# Substitutions in a nanobody designed against L-rhamnose mutarotase

The target was L-rhamnose mutarotase from Actinomycetota.

Target sequence: MRVALHTRLKPGKEAEYERVHAVIPPELDVVLRRAGVSSWRIWRDGLDLFHVVEVEDYAAMRAALREDPANVRWQSRMAELLDVPDDYSGTDTGLDLVWELP

Starting nanobody (VHH), numbered sequentially along the chain: EVQLVESGGGLVQAGGSLRLFCAASGFTVSDALTAWLRQAPGKRREWVALIYPSGDTDYAKSVKDRFTISRDNAKNTVSLQMNSLKPEDTAIYFCAKNDGSFDVDDYSWGQGTQVTVSS

Predicted starting complex, target first:
Amino acid sequence: MRVALHTRLKPGKEAEYERVHAVIPPELDVVLRRAGVSSWRIWRDGLDLFHVVEVEDYAAMRAALREDPANVRWQSRMAELLDVPDDYSGTDTGLDLVWELP
Amino acid sequence: EVQLVESGGGLVQAGGSLRLFCAASGFTVSDALTAWLRQAPGKRREWVALIYPSGDTDYAKSVKDRFTISRDNAKNTVSLQMNSLKPEDTAIYFCAKNDGSFDVDDYSWGQGTQVTVSS
């Protein structure tokens, strides 16, 4: 399934966000793929971040990663950069799909 | 101070084998997650192999079953055996200590060792 997300940076965190995403922690990469993620892309426009995630089951992925040590550590780091942090405890289903060209 | 020095790179023909070595100092390799990463010209750095303190290993899909990560606790080294090499394996290979701190002051990376696979 494909999920679109929006997140927002704290002011002044743009360069740091891009730097820490140059290479994400390899153990995070492993657990994302084990949780069914095949692709994750992030675009930035100013402070706004737009994500497209290709994943087998987004809700199951969130449940699997919520207490995973690699993701907990990563989300703690992201909480320093993001306006609204995500600890994967919520029922986020992503952005509503408005239209698709098949 | 953590230092990692890669060696064993070189030129090899496609289908050949090469063994890389990472000499570690400032930490014990059996106490840390260590990784091999690579960077091809014009591409982002990517991980290829992990070894956990437990001795468990993980591999990127592109190198699985061809590459083997291992460690020698007596020499405090991590090595990467690379078999069935392909031209797309051409890159600078880096050894890294991964403790979740890839920040600007994290010098868990060495200068790297060049691997060139000729067709």
């Amino acid at each position: 399934m494909r999920v679109a997300l929006h997140t927002r940076l704290k002011p002044g965190k743009e360069a740091e966000y891009e730097r820490v995403h140059a290479v994400i922690p390899p153990e995070l990469d492993v657990v994302l793929r084990r949780a069914g993620v095949s692709s994750w892309r992030i675009w930035r426009d100013g402070l706004d971040l737009f994500h497209v995630v290709e994943v087998e089951d987004y809700a199951a992925m969130r449940a699997a990663l919520r207490e995973d040590p690699a993701n907990v550590r990563w989300q703690s780091r992201m909480a320093e950069l993001l306006d609204v942090p995500d600890d994967y405890s919520g029922t986020d289903t992503g952005l509503d799909l408005v239209w698709e060209l098949p | 101070e953590v230092q990692l020095v890669e060696s064993g790179g070189g030129l090899v023909q496609a289908g050949g084998s090469l063994r890389l070595f990472c000499a570690a100092s400032g930490f014990t390799v059996s106490d840390a997650l260590t990784a091999w990463l690579r960077q091809a010209p014009g591409k982002r750095r990517e991980w290829v192999a992990l070894i956990y303190p437990s001795g468990d290993t993980d591999y990127a899909k592109s190198v699985k079953d061809r590459f083997t990560i291992s460690r020698d606790n007596a020499k405090n080294t991590v090595s990467l055996q690379m078999n069935s090499l392909k031209p797309e394996d051409t890159a600078i290979y880096f050894c890294a200590k991964n403790d979740g701190s890839f920040d600007v002051d994290d010098y868990s990376w060495g200068q790297g060792t060049q691997v060139t696979v000729s067709s």

All structures were computer models, and the effects on binding were predicted from them rather than measured.

(1) With p.Leu50Met in CDR2, the modelled complex seemed more loosely bound than that of the starting design, which remained the reference (the best design so far). Binder Leu50 had rested against target Pro26, whereas the variant could not be placed reliably. Methionine is also hydrophobic, so the shorter, branched shape of leucine may have mattered.

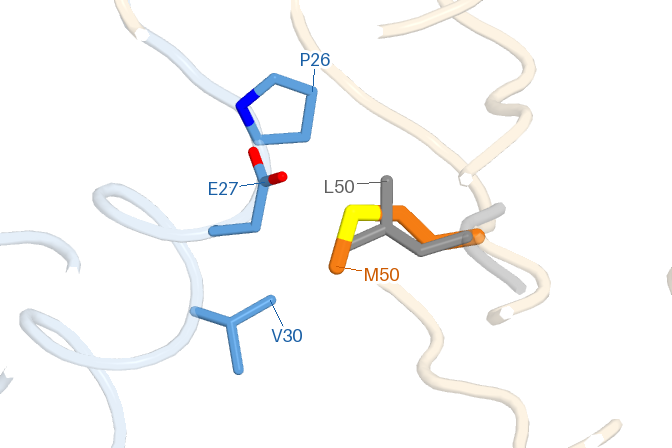
Close-up of p.Leu50Met, with the old side chain in gray, the new one in orange and target Pro26, Glu27 and Val30 in blue. These views use one predicted model apiece and draw its polar contacts as dashes; some don't hold up in repeat predictions, and the text doesn't count them.

(2) Once p.Leu33Lys in CDR1 and p.Leu50Trp in CDR2 were in the sequence, predicted affinity was lower, and neither was kept. In the reference, binder Leu33 had grazed target Glu27 and binder Leu50 had met target Pro26. The variant had no dependable binding geometry. Tryptophan may have been too bulky, but its effect could not be separated from that of the lysine.

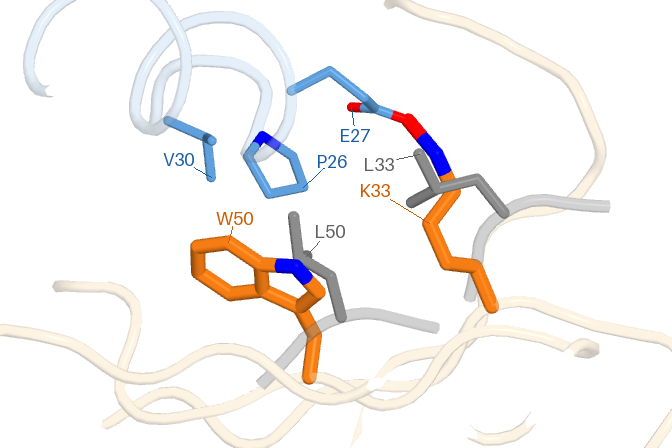
The p.Leu50Trp and p.Leu33Lys sites with target Pro26, Glu27 and Val30.

(3) The prediction for p.Asp103Glu in CDR3 was that binding went down, so the reference stood. Binder Asp103 had formed a salt bridge with target Arg77. Glutamate preserved the charge and added one methylene group, yet the variant's placement was uncertain, suggesting that a negative charge alone did not satisfy this site.

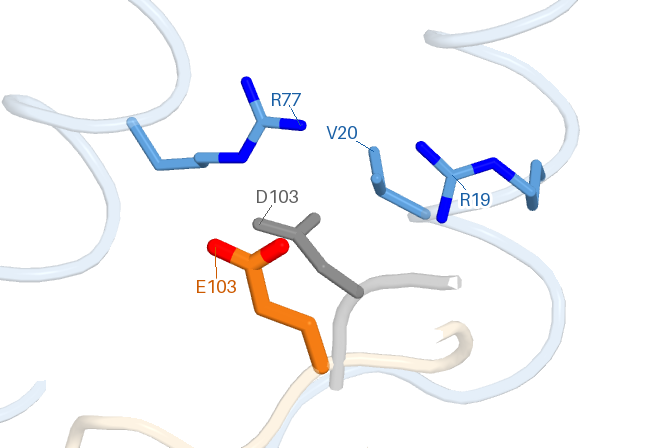
The p.Asp103Glu variant laid onto the earlier design's pose, with target Arg19, Val20 and Arg77.

(4) The variant combining p.Asp58Gly in CDR2 with p.Asn98Val in CDR3 was predicted to be a worse binder than the reference and was dropped. Binder Asp58 had lain against target Val30 and formed a salt bridge with target Arg34, while binder Asn98 had hydrogen-bonded to target Glu27. Neither new side chain could make such polar contacts, but no reliable complex emerged, and the loss could not be assigned to either substitution.

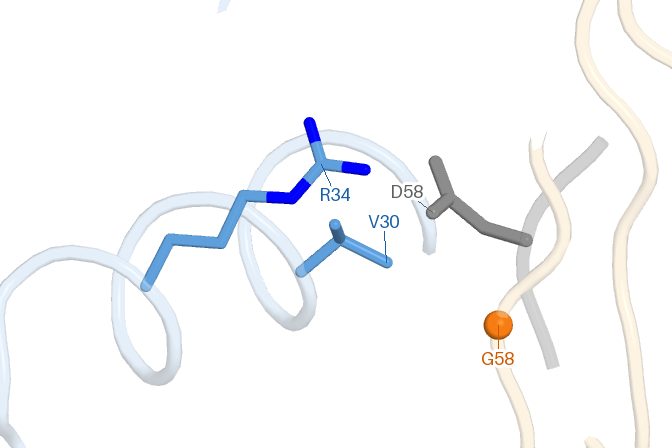
The p.Asp58Gly site with target Val30 and Arg34.

(5) The computed outcome of p.Asn98Lys for engagement of the target was a loss, and asparagine was retained. Lysine might in principle have replaced the hydrogen bond from this CDR3 position to target Glu27 with a salt bridge, but the variant found no well-defined position on the target. Its longer side chain may not have fitted the available space.

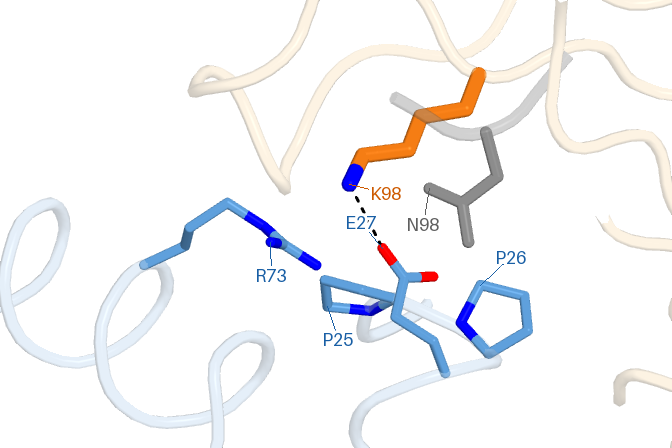
The p.Asn98Lys site with target Pro25, Pro26, Glu27 and Arg73.

(6) Benchmarked against the reference, the p.Phe102Gly variant ranked higher for predicted binding and became the new reference. In CDR3, binder Phe102 had leaned on target Pro25, whereas glycine only brushed target Pro25, Arg73, Trp74 and Arg77. Elsewhere, binder Tyr107 gained a hydrogen bond to target Glu27. Removing the ring may have let the loop settle so that other residues engaged more effectively.

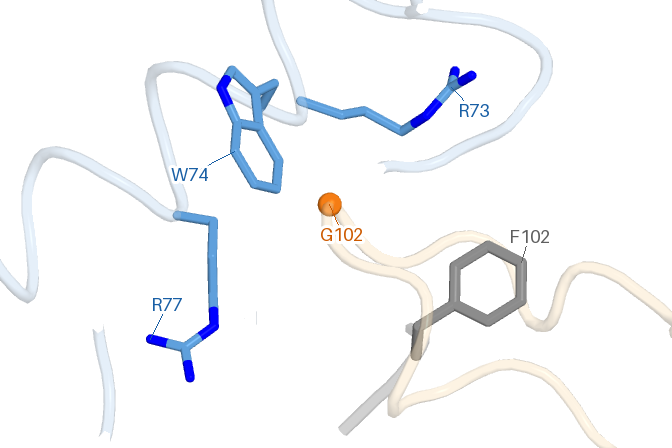
The p.Phe102Gly site, with the old binder laid onto the new pose, beside target Arg73, Trp74 and Arg77.

(7) With p.Ala35Gly in CDR1 and p.Asp105Tyr in CDR3, the modelled complex seemed far more loosely bound, and both were discarded. Binder Ala35 had made no consistent target contact, while binder Asp105 had formed a salt bridge with target Arg19. The variant's contacts could not be established. Losing the charge pair was a plausible cause, although glycine might also have destabilized the nanobody.

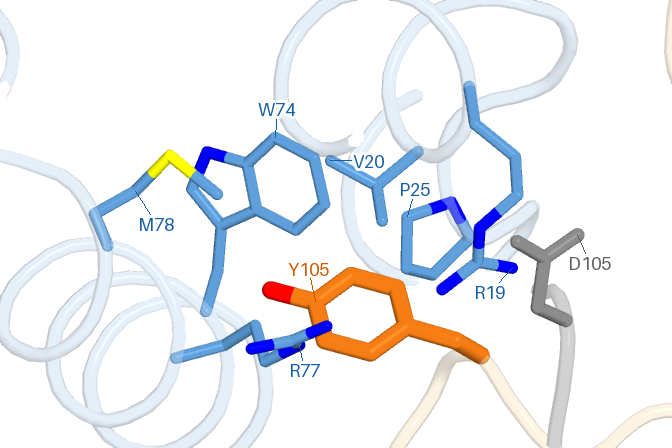
The p.Asp105Tyr site with target Arg19, Val20, Pro25, Trp74, Arg77 and Met78.

(8) Once p.Asp103Leu was in CDR3, predicted affinity was higher, and the substitution was carried forward. Aspartate had contacted target Val20 and Arg77, forming a salt bridge with the latter. Leucine still met both residues and added target Trp74, consistent with a patch suited to a nonpolar side chain. Target Arg77 also found new polar partners, through a backbone hydrogen bond with binder Ser101 and a salt bridge with binder Asp106.

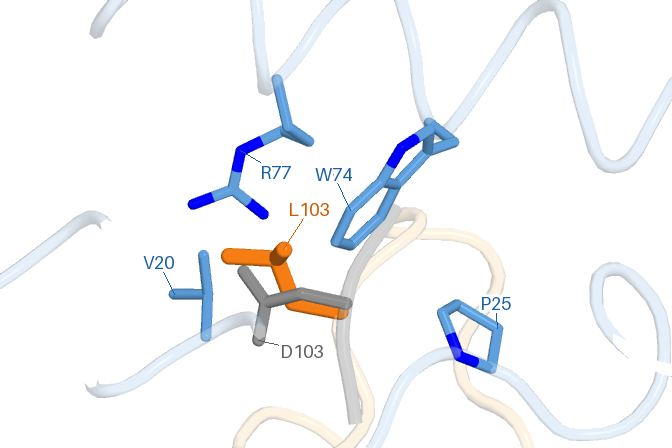
The p.Asp103Leu site with target Val20, Pro25, Trp74 and Arg77.

(9) The prediction for p.Asp58Gly alone was that binding went up, and this variant became the reference. The CDR2 position gave up its salt bridge with target Arg34 and most of its contact with target Val30, but binder Asp56 now paired with the arginine. That handover probably made Asp58 dispensable. The contrast with variant 4 cast suspicion on p.Asn98Val, although the reference had changed in between.

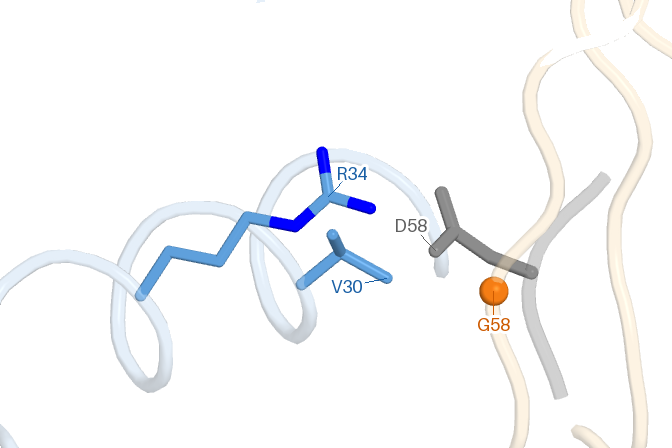
The p.Asp58Gly site with target Val30 and Arg34.

(10) The p.Gly102Tyr variant was predicted to be a far worse binder than the reference and was set aside. Where glycine had made only glancing contact, tyrosine pressed against target Trp74 and Arg77 and hydrogen-bonded to the arginine. However, binder Ser101 lost its backbone hydrogen bond to target Arg77, and binder Leu103 lost contact with target Trp74 and Arg77. The ring appeared to compete with its CDR3 neighbours for the same surface.

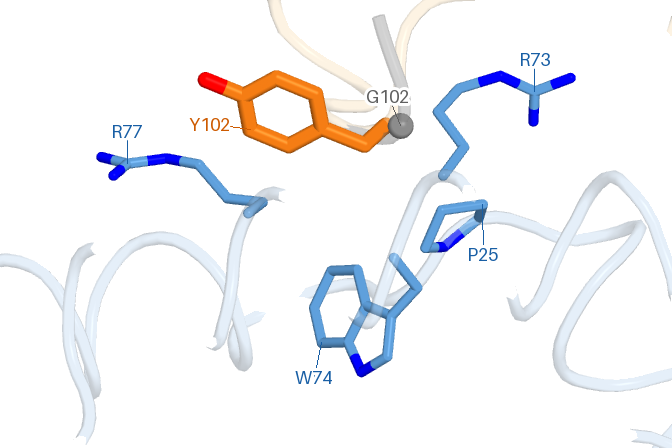
The p.Gly102Tyr site with target Pro25, Arg73, Trp74 and Arg77.

(11) The computed outcome of the reversion p.Gly102Phe was a loss of engagement, so glycine stayed. Phenylalanine made fuller contact than glycine, lying against target Pro25, Ala70, Arg73 and Trp74, and binder Val104 gained contact with target Pro26. Yet binder Ser101 and Leu103 lost the same interactions as with tyrosine, which implicated the aromatic bulk rather than the hydroxyl group in displacing them.

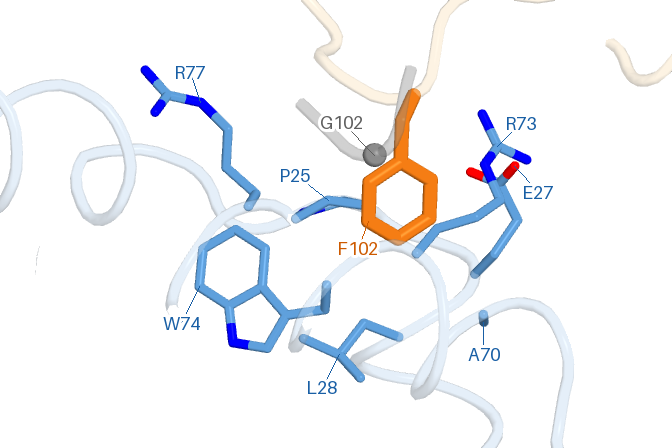
The p.Gly102Phe site with target residues including Pro25, Ala70, Arg73, Trp74 and Arg77.

(12) Compared with the reference, the p.Leu50Pro variant ranked far lower for predicted binding and was not retained. Binder Leu50 had covered target Pro26 and Val30, and no trustworthy arrangement was obtained with proline. Because proline has less reach, restricts the backbone and lacks an amide hydrogen, it may have both removed hydrophobic contact and distorted CDR2.

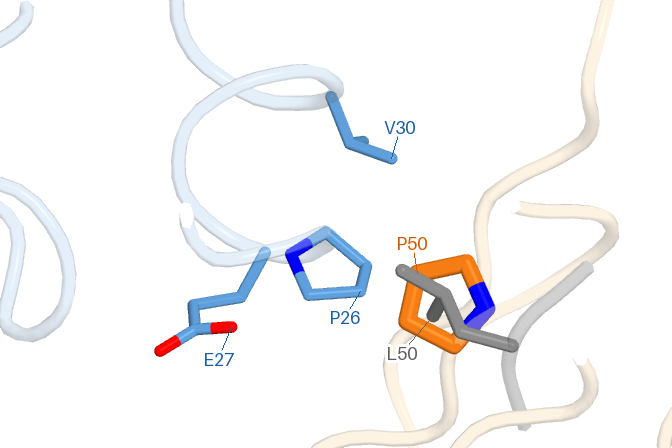
The p.Leu50Pro site with target Pro26, Glu27 and Val30.

(13) With p.Gly102Tyr and p.Leu103Asp together in CDR3, the modelled complex seemed more loosely bound, and the reference was unchanged. Tyrosine lay against target Arg73, Trp74 and Arg77, which glycine had only skimmed. Binder position 103 exchanged its contacts with target Val20, Trp74 and Arg77 for a salt bridge with target Arg19. Binder Ser101 and Asp106 lost their bonds to target Arg77, and binder Val104 left target Pro25. The new contacts apparently did not offset these losses.

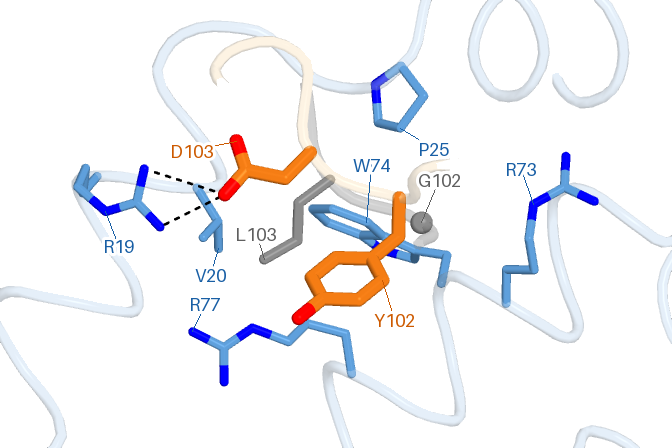
The p.Leu103Asp and p.Gly102Tyr sites with target Arg19, Val20, Pro25, Arg73, Trp74 and Arg77.

(14) Once p.Leu50Asp in CDR2 and p.Ser101Asp in CDR3 were introduced, predicted affinity was far lower, and both were rejected. Binder Leu50 had contacted target Pro26 and Val30, and binder Ser101 had made a backbone hydrogen bond with target Arg77. The variant's binding mode was unresolved. A carboxylate on a nonpolar patch near target Glu27 would probably be costly, although the two substitutions were not tested separately.

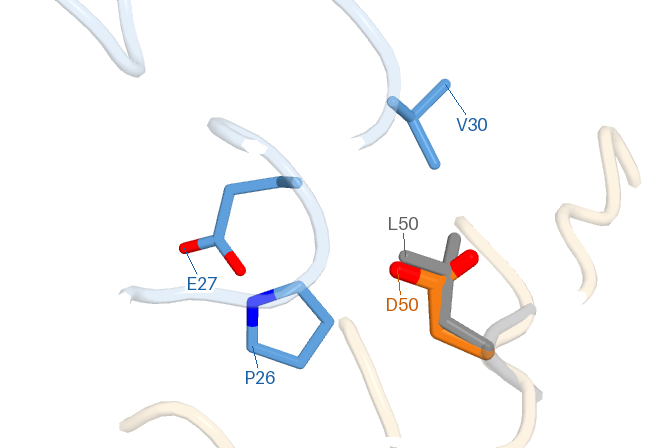
The variant carrying p.Leu50Asp laid onto the earlier design's pose, with target Pro26, Glu27 and Val30.

(15) The prediction for p.Ser101Pro with p.Gly102Tyr was that binding went sharply down, and neither was adopted. In the reference, binder Ser101 had made its backbone hydrogen bond to target Arg77, with binder Gly102 in light contact alongside. The variant could not be positioned with confidence. A rigid proline next to a bulky ring may have kept CDR3 from following the target helix.

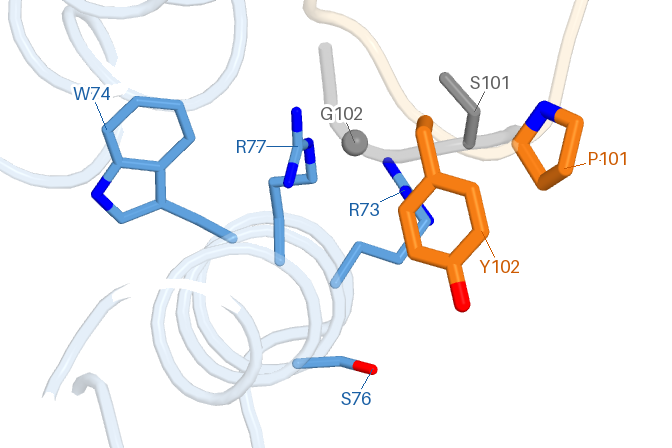
The p.Gly102Tyr and p.Ser101Pro sites with target Arg73, Trp74, Ser76 and Arg77.

(16) The variant carrying p.Asn98Ser and p.Ser101Gly in CDR3 was predicted to be a better binder than the reference and replaced it. Binder position 98 went from a hydrogen bond with target Glu27 to marginal contact. Position 101 lost its backbone hydrogen bond to target Arg77 and only grazed target Arg73. Binder Gly100, however, gained a backbone hydrogen bond to target Arg73, while binder Asp105 came close to the like-charged target Glu16. Smaller side chains may have let the loop reseat favorably despite that repulsion, but neither substitution could be credited alone.

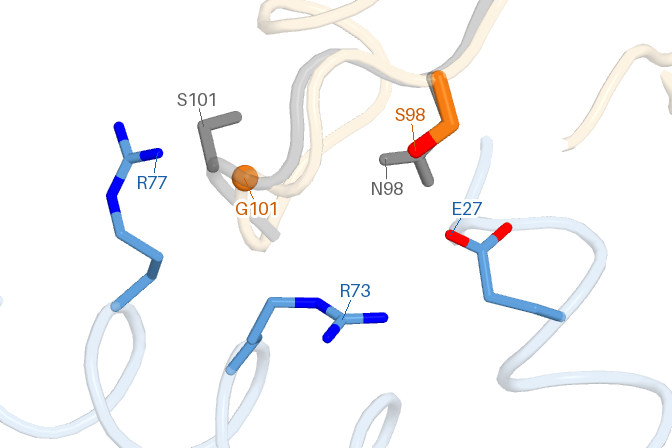
The p.Ser101Gly and p.Asn98Ser sites with target Glu27, Arg73 and Arg77.

(17) The computed outcome of p.Leu103Asp alone was a loss of engagement, so leucine was kept. Aspartate still contacted target Val20 and Arg77 and restored this position's salt bridge, but no longer reached target Trp74. Binder Leu50 also lost contact with target Val30, and binder Thr57 lost a backbone hydrogen bond to target Arg34, although binder Asp105 no longer sat close to target Glu16. As in variant 8, hydrophobic contact seemed worth more here than a charge pair.

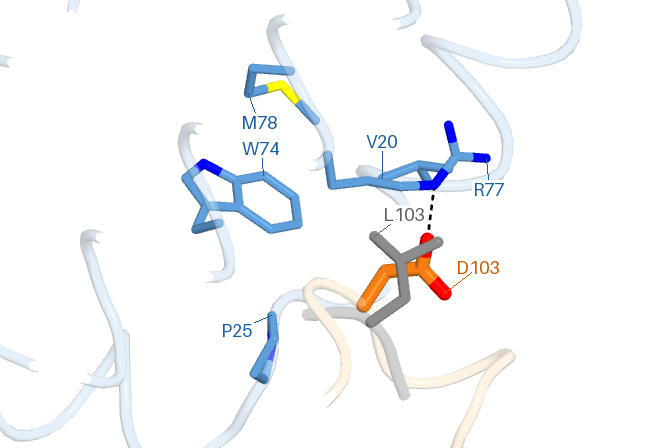
The p.Leu103Asp site with target Val20, Pro25, Trp74, Arg77 and Met78.

(18) Benchmarked against the reference, the p.Gly102Ala variant ranked about equally for predicted binding and was not carried forward. Alanine sat more firmly than glycine against target Arg73 and Arg77. Binder Asp106 lost its salt bridge with target Arg77, while the like-charge approach of binder Asp105 to target Glu16 disappeared. These changes may have cancelled out, and the CDR3 site appeared to have room for a methyl group.

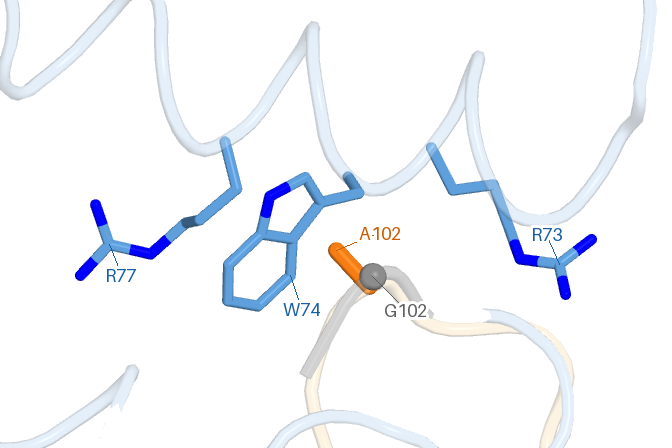
The p.Gly102Ala site with target Arg73, Trp74 and Arg77.

The best design overall was variant 16, which carried p.Asp58Gly, p.Asn98Ser, p.Ser101Gly, p.Phe102Gly and p.Asp103Leu. Its predicted binding was far better than that of the starting nanobody, and its interface was modelled with confidence.

Final sequence: EVQLVESGGGLVQAGGSLRLFCAASGFTVSDALTAWLRQAPGKRREWVALIYPSGDTGYAKSVKDRFTISRDNAKNTVSLQMNSLKPEDTAIYFCAKSDGGGLVDDYSWGQGTQVTVSS

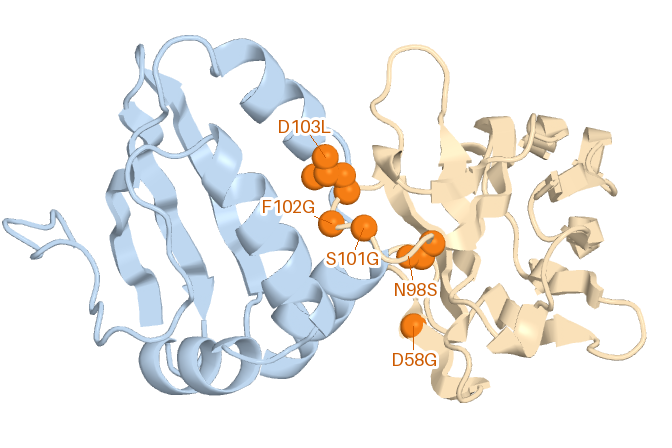
The whole final complex, with the target in pale blue, the binder in pale orange and side chains that differ from the start as orange spheres.

Overall, the predictions favored a binder with two aliphatic anchors: Leu50 against target Pro26, Glu27 and Val30, and Leu103 against target Val20, Trp74 and Arg77. From the binder framework, Trp47 covered target Pro26, Asp29 and Val30 and hydrogen-bonded to the aspartate, while Arg44 met target Ala22. Binder Leu33, Val104 and Tyr107 extended the contact to target Glu27, Val23 and Pro26, respectively.

Around these contacts, the favored design paired acidic side chains with target arginines: binder Asp56 with Arg34, Asp105 with Arg19 and Asp106 with Arg77. Binder Tyr107 hydrogen-bonded to target Glu27, and binder Thr57 and Gly100 made backbone hydrogen bonds to target Arg34 and Arg73, respectively.

The predictions also favored small binder residues: glycine at 58, glycine or alanine at 102, and serine at 98 together with glycine at 101. They disfavored aromatic rings at 102, acidic side chains at 103, lysine at 98 and every tested variant that replaced Leu50.